The target is large ribosomal subunit protein uL22, from bacteria.

Target sequence: MNFTATARYRRISTRRVRLVADLVRGRNVLDALKILKGTPKAGAIVLSEVIESARANAVEMDKQKNLRVNPDLFVVSELKIDGGPIIKRFRPMSMGRAGKIRRRTTHITAVLSDGQPKEKQRRRK

Starting nanobody, numbered sequentially like the target: QVQLVESGGGLVQVGGSLRLSCVVSGSISIYSAMGWYRQAPGKRREMVADITSDGTTKYAGSVKGRFTISRDNAKKTSYLQMNNVKPEDTGVYYCRLVDKPVYWGQGTQVTVSS

A model of the two together, with the target as the first chain:
């Protein structure tokens, strides 16, 4: 069983999010959130929000359908970090001048899984 | 490298007790979590009990008060004590280790007979 959440238009670079995402891919949700809470980076805040949202979706579905699952021990099976639109902004650079700033946006998708009993990819013999 | 070996399954009478064991070979992290899932014929695999590295437990409502999960970190072993078993408890019990990635045991059959 898989549960998904997406955060769109987050004002952080994909690179910064990807560095933090590598710390928690494959971990259970509870430990992933503990690791992110202890990580003093903006990417950790964003990832925590998306993972929590996916966990909440699982909790709600379990409540509705009595699935008998423990979302806290689902695994973060996927973290997709995609580039979004660039937001153009102007910032004063020095007195009497303005510099153009481009702020990247990022879309983040988290997939939580109960850990399927099948292979994740084909293996060569 | 990491392997999970279940033992303790078999035939048990209604109301009886059975203890399942799962031994992990290989290295596991301090963040690992262990658990037991079960699958009855024609049903999906469902959570029975989970235990975190710090000993926090959670149980499926259908087994709460009857089953107890524990772990011995020095032996890298989890235990599922099944008391007052019911026919509904019949199925294949899988040991689960969540330690990047997720590992599953091969399963052990538990059959509850009257």

All structures and binding effects described here are computed predictions, not measurements.

## Design 1: K58 and R96

In the binder, K58 (CDR2) hydrogen-bonds to target N70, and R96 (CDR3) to the backbone of target L73 and D114. How does a design with K58->I and R96->Y fare against its parent, the starting nanobody?

It is predicted to fare far worse, with no reliable placement on the target. Losing both sets of hydrogen bonds may be responsible.

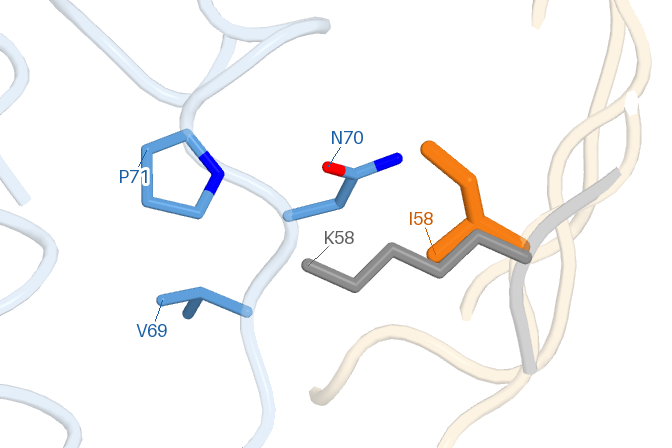
K58->I laid onto the parent's pose near target V69, N70 and P71, with the old side chain gray, the new one orange and target residues blue. Throughout, dashed lines are the polar contacts of just the one model drawn; the text counts only contacts that most of the models share.

## Design 2: R96 and V98

In CDR3, R96 bonds to the target backbone and V98 rests against target N28. What is the likely effect of R96->I with V98->S?

Likely a large loss in binding. No dependable pose emerges, perhaps because isoleucine lacks arginine's hydrogen bonds and serine offers less surface than valine.

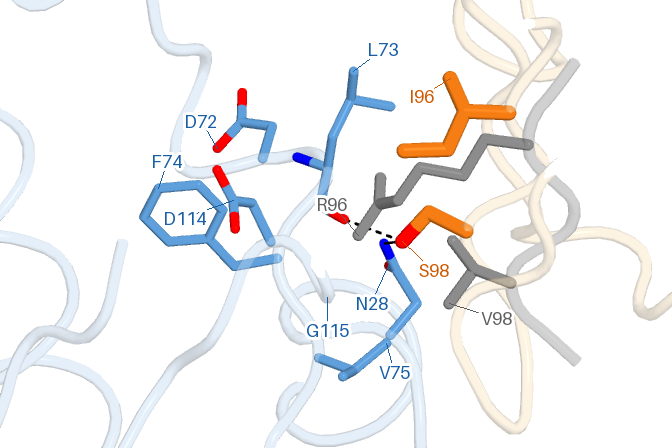
R96->I and V98->S near target N28, L73, V75 and D114.

## Design 3: Y31 and K100

Binder Y31 (CDR1) touches target D31. K100 (CDR3) lies against target R25 and G26, bonding to the R25 backbone. Are Y31->F and K100->E likely to hurt the interaction?

Yes, they likely hurt it badly. The binder's position becomes uncertain, so contacts cannot show whether the lost hydroxyl or the reversed charge matters more.

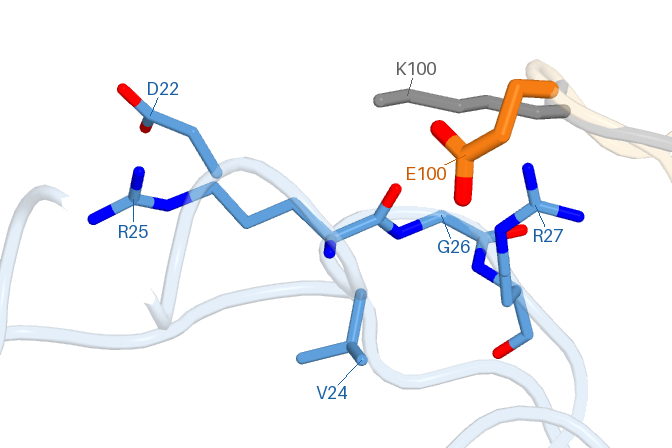
K100->E laid onto the parent's pose near target D22, R25, G26 and R27.

## Design 4: K100 and V102

Near K100 and its bond to target R25, binder V102 meets target V75 and G115. Would a design with K100->E and V102->Y bind less well than the parent?

Yes, far less well in the prediction, and without a trustworthy pose. Glutamate cannot donate lysine's hydrogen bond, and tyrosine may crowd valine's space.

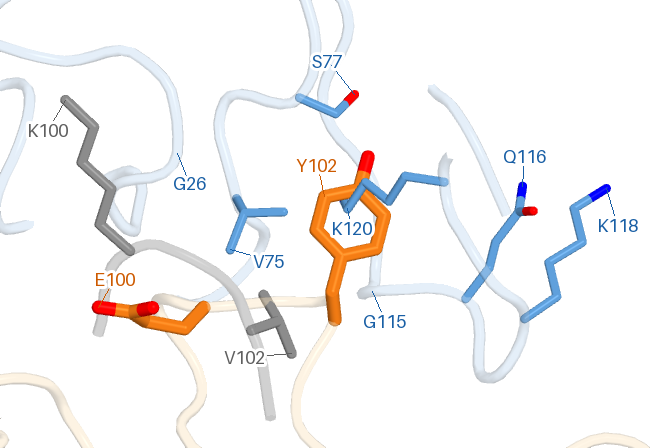
K100->E and V102->Y laid onto the parent's pose near target G26, V75 and G115.

## Design 5: Y31, D54 and R96

Binder Y31 touches target D31, D54 (CDR2) forms a salt bridge with target K34, and R96 holds the target backbone. How does the combination Y31->V, D54->E and R96->G fare?

It is predicted to fare worse, with its placement unresolved. Glycine removes a whole contacting side chain, but the three effects cannot be separated.

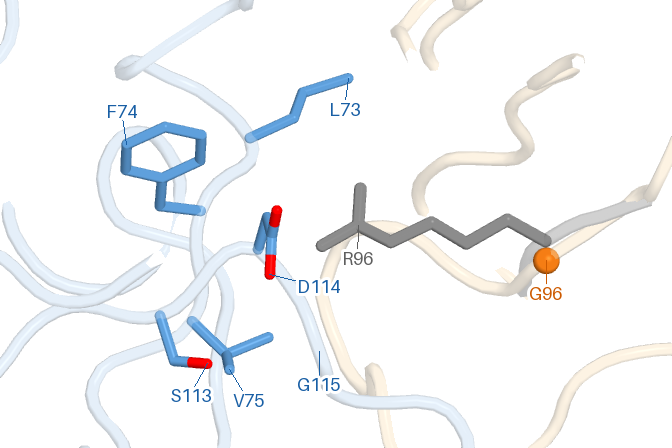
R96->G laid onto the parent's pose near target L73, D114 and G115.

## Design 6: Y31 and D50

Binder Y31 sits against target D31, while D50 (CDR2) hydrogen-bonds to target N70 and touches target L73. What should we expect from Y31->W with D50->E?

Likely a loss in binding. The model finds no convincing arrangement, possibly because the larger side chains fit poorly.

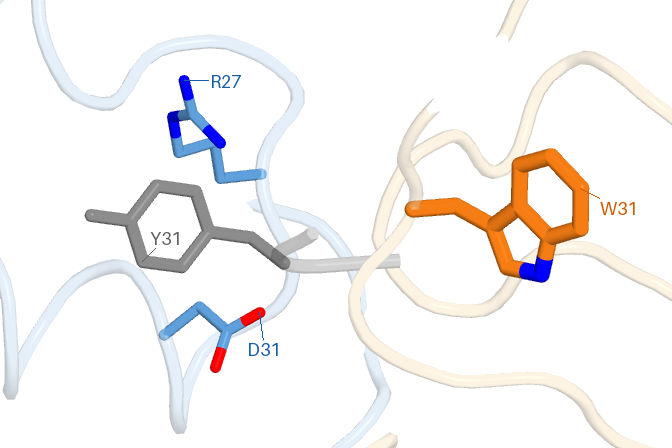
Y31->W laid onto the parent's pose near target R27 and D31.

## Design 7: Y31 and D54

Binder Y31 and D54 face neighbors on one target helix, D31 and K34. Are Y31->R and D54->Q likely to harm binding?

No, they should help, and this design becomes the parent. Binder R31 forms a salt bridge with target D31, despite the like charge of target K34 nearby, while Q54 makes no lasting contact. The new charge pair may outweigh the lost one, though neither replacement is tested alone.

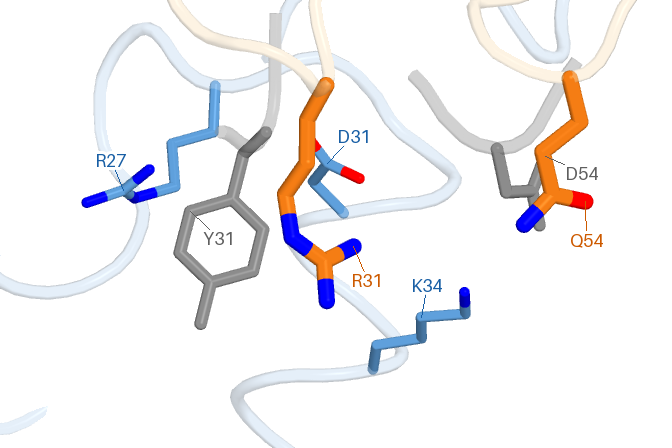
Y31->R and D54->Q near target R27, D31 and K34.

## Design 8: K58, R96 and D99

Binder K58 now bonds to the backbone of target V69, R96 still bonds to that of target L73 and D114, and D99 (CDR3) has no stable partner. Would K58->F, R96->F and D99->S weaken binding?

Yes, greatly, according to the prediction. No reliable pose remains, plausibly because neither phenylalanine can replace those hydrogen bonds.

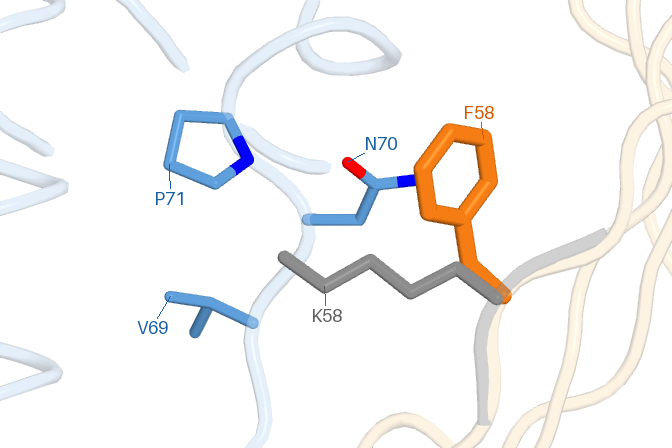
K58->F laid onto the parent's pose near target V69, N70 and P71.

## Design 9: R31 and K100

Binder R31 pairs with target D31, while K100 sits near the like charge of target R27. How do R31->H and K100->A fare against the parent?

They are predicted to fare far worse, leaving the docking unclear. Histidine is shorter and mostly neutral, so losing the salt bridge could outweigh any relief from repulsion.

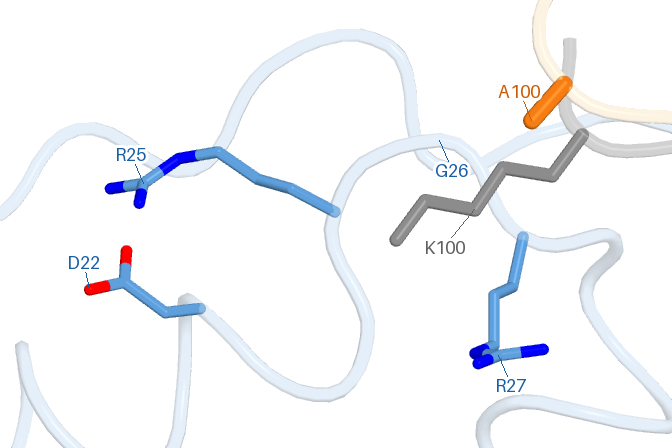
K100->A laid onto the parent's pose near target R25, G26 and R27.

## Design 10: D50

Binder D50 hydrogen-bonds to target N70 and leans on target L73. What is the likely effect of D50->G alone?

Likely a gain in binding, making this the new parent. G50 only grazes target L73, and the binder shifts: its S29 bonds to target R27, and its R31 meets target R27 and I35. Removing a charged group beside a leucine may let the binder settle more favorably.

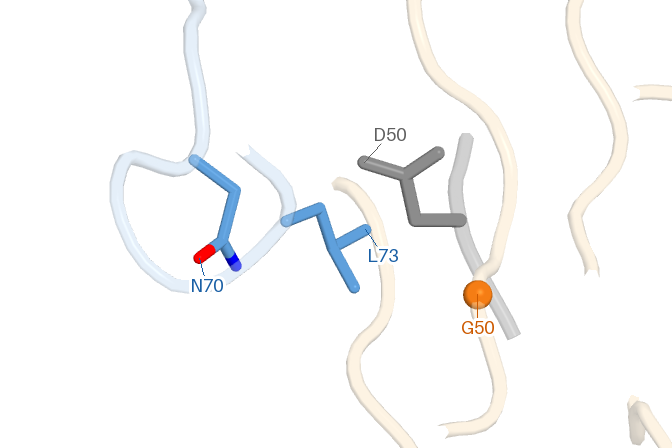
D50->G near target N70 and L73.

## Design 11: T52 and K58

In the shifted pose, binder T52 (CDR2) touches target L30. K58 contacts target L73 and forms a salt bridge with target D72. Are T52->F and K58->I likely to hurt?

Yes, they likely hurt severely, and no credible pose results. The added hydrophobic surface apparently fails to repay the lost salt bridge here.

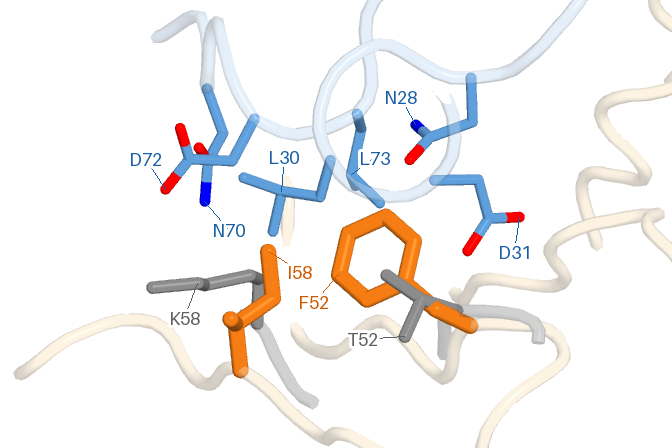
T52->F and K58->I near target L30, N70, D72 and L73.

## Design 12: S29 and P101

Binder S29 (CDR1) hydrogen-bonds to target R27, while P101 (CDR3) has no consistent contact. Would a design with S29->G and P101->T bind less well?

No, it is expected to bind better, and it becomes the parent. G29 loses the bond and T101 just brushes target G26, but binder K100 gains a backbone-to-backbone hydrogen bond with that glycine. Removing proline may free the loop to make it, although either replacement could contribute.

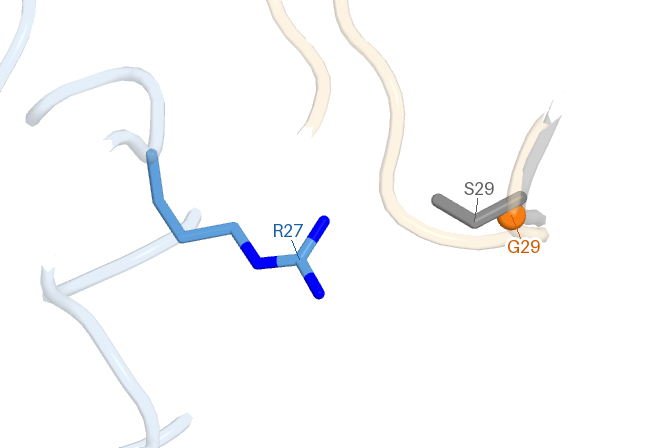
S29->G near target R27.

## Design 13: K58 and R96

Binder K58 pairs with target D72 and touches target L73, while R96 bonds to the backbone of target L73 and D114. How do K58->I and R96->Y fare on this parent?

They are predicted to fare about equally with it, so the parent stays. I58 lies against target N70 and L73, Y96 skims L73, and binder S32 gains hydrogen bonds to target N28. These contacts may offset the losses. The same pair was very costly in design 1, so context matters.

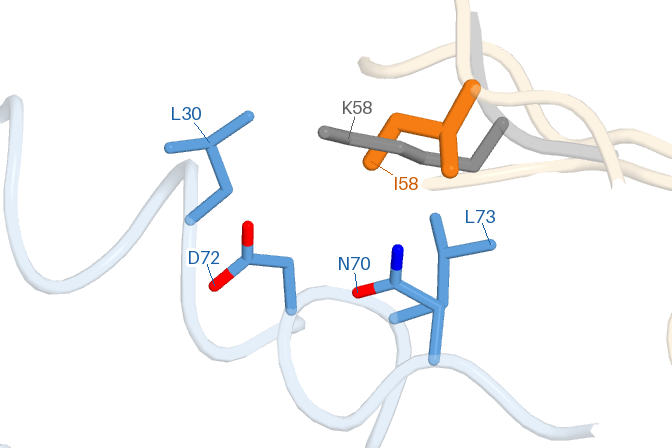
K58->I near target L30, N70, D72 and L73.

## Design 14: S32, S53 and R96

Binder S32 (CDR1) lightly touches target D31, S53 (CDR2) hydrogen-bonds to it, and R96 holds the target backbone. What is the likely effect of S32->Y, S53->K and R96->Y?

Likely a large loss in binding. The binder shifts, with Y32 against target L30, D31 and K34, Y96 bonded to target N70, and K53 without a partner. Y32 does bond to target D31, but its bulk may displace the binder.

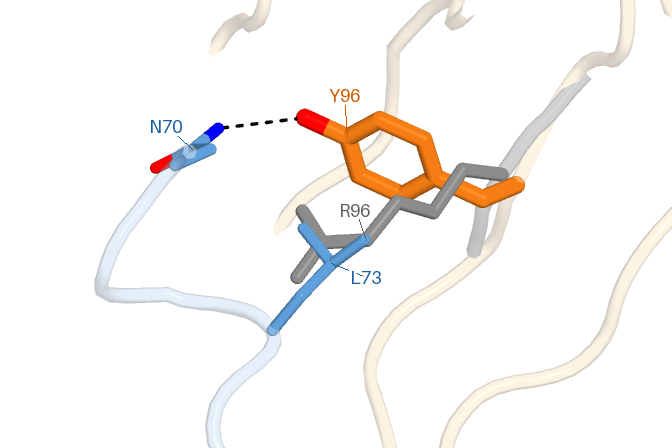
R96->Y near target N70 and L73, with the parent laid onto the new pose.

## Design 15: T52

Binder T52 contacts target L30. Is T52->F by itself likely to hurt the interaction?

Yes, it likely hurts a great deal. F52 reaches target N28, L30, D72 and L73, yet binder K58 loses target L73 and K100 loses its backbone bond to target G26. With this parent's side chains around it, the ring may gain its contacts at their expense.

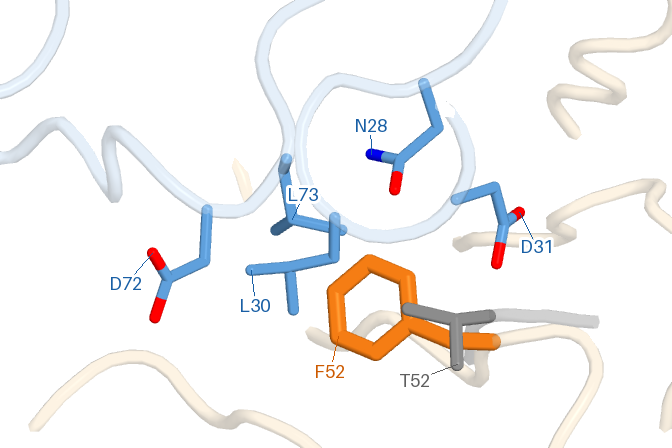
T52->F near target N28, L30, D72 and L73.

## Design 16: V98

Binder V98 nestles against target R27, N28 and V75. Would the V98->Y design bind less well than the parent?

Yes, it is predicted to bind far less well. Y98 touches target L73 and V75 but leaves R27 and N28, and binder R96 loses its bond to the L73 backbone. The site seems too tight for a ring.

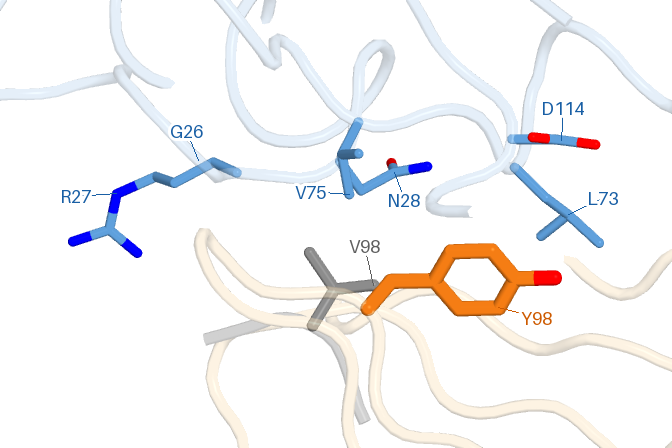
V98->Y near target R27, N28, L73 and V75.

## Design 17: T52, K58 and R96

Binder T52 touches target L30, K58 pairs with target D72, and R96 bonds to the backbone of target L73 and D114. How do T52->F, K58->I and R96->Y fare together?

They are predicted to fare better than the parent, and all three are kept. F52 meets target N28, L30, D72 and L73, and I58 meets N70 and L73. Y96 touches target L73 and D114 and bonds to the L73 backbone. The three appear to cooperate in enclosing that leucine, since F52 alone is harmful and the other two together are neutral.

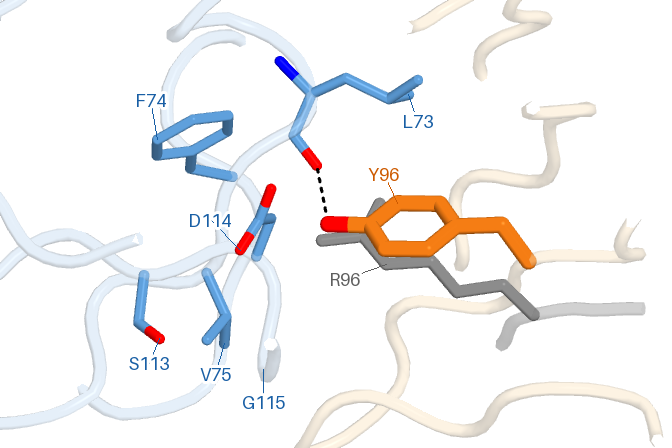
R96->Y near target L73, V75 and D114.

## What the target wants

Design 17 is the best overall, with a confidently modelled interface and far better predicted binding than the start. It carries S29->G, Y31->R, D50->G, T52->F, D54->Q, K58->I, R96->Y and P101->T.

Final sequence: QVQLVESGGGLVQVGGSLRLSCVVSGSIGIRSAMGWYRQAPGKRREMVAGIFSQGTTIYAGSVKGRFTISRDNAKKTSYLQMNNVKPEDTGVYYCYLVDKTVYWGQGTQVTVSS

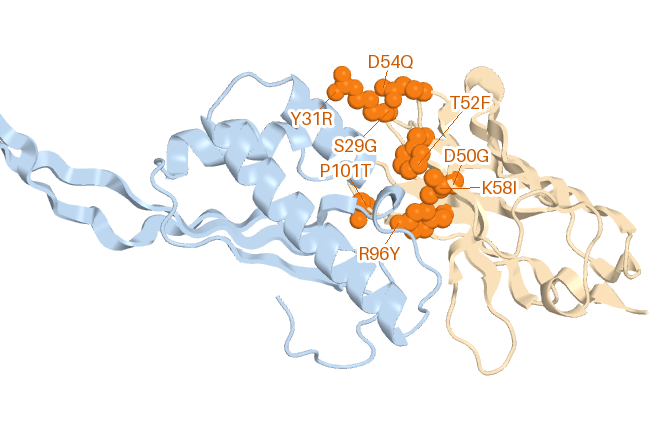
The final complex, with the target pale blue, the binder pale orange and side chains that differ from the start as orange spheres.

The predictions favor a largely hydrophobic cluster around target L73: binder F52, I58 and Y96 introduced together, with glycine rather than an acid at 50. They favor compact valines at binder 98 and 102 against target V75. Binder R31 ends up against target R27 and I35, without its earlier salt bridge, and K100 bonds through its backbone to target G26. The framework adds salt bridges from binder R44 to target E119 and E46 to target R68, plus backbone-directed bonds from M47 to target R68 and W104 to target D114.

The predictions argue against tyrosine at binder 98 and against F52 without both partners. Replacing K100 and adding bulk at binder 32 or 102 also look risky, though these are tested only alongside other replacements.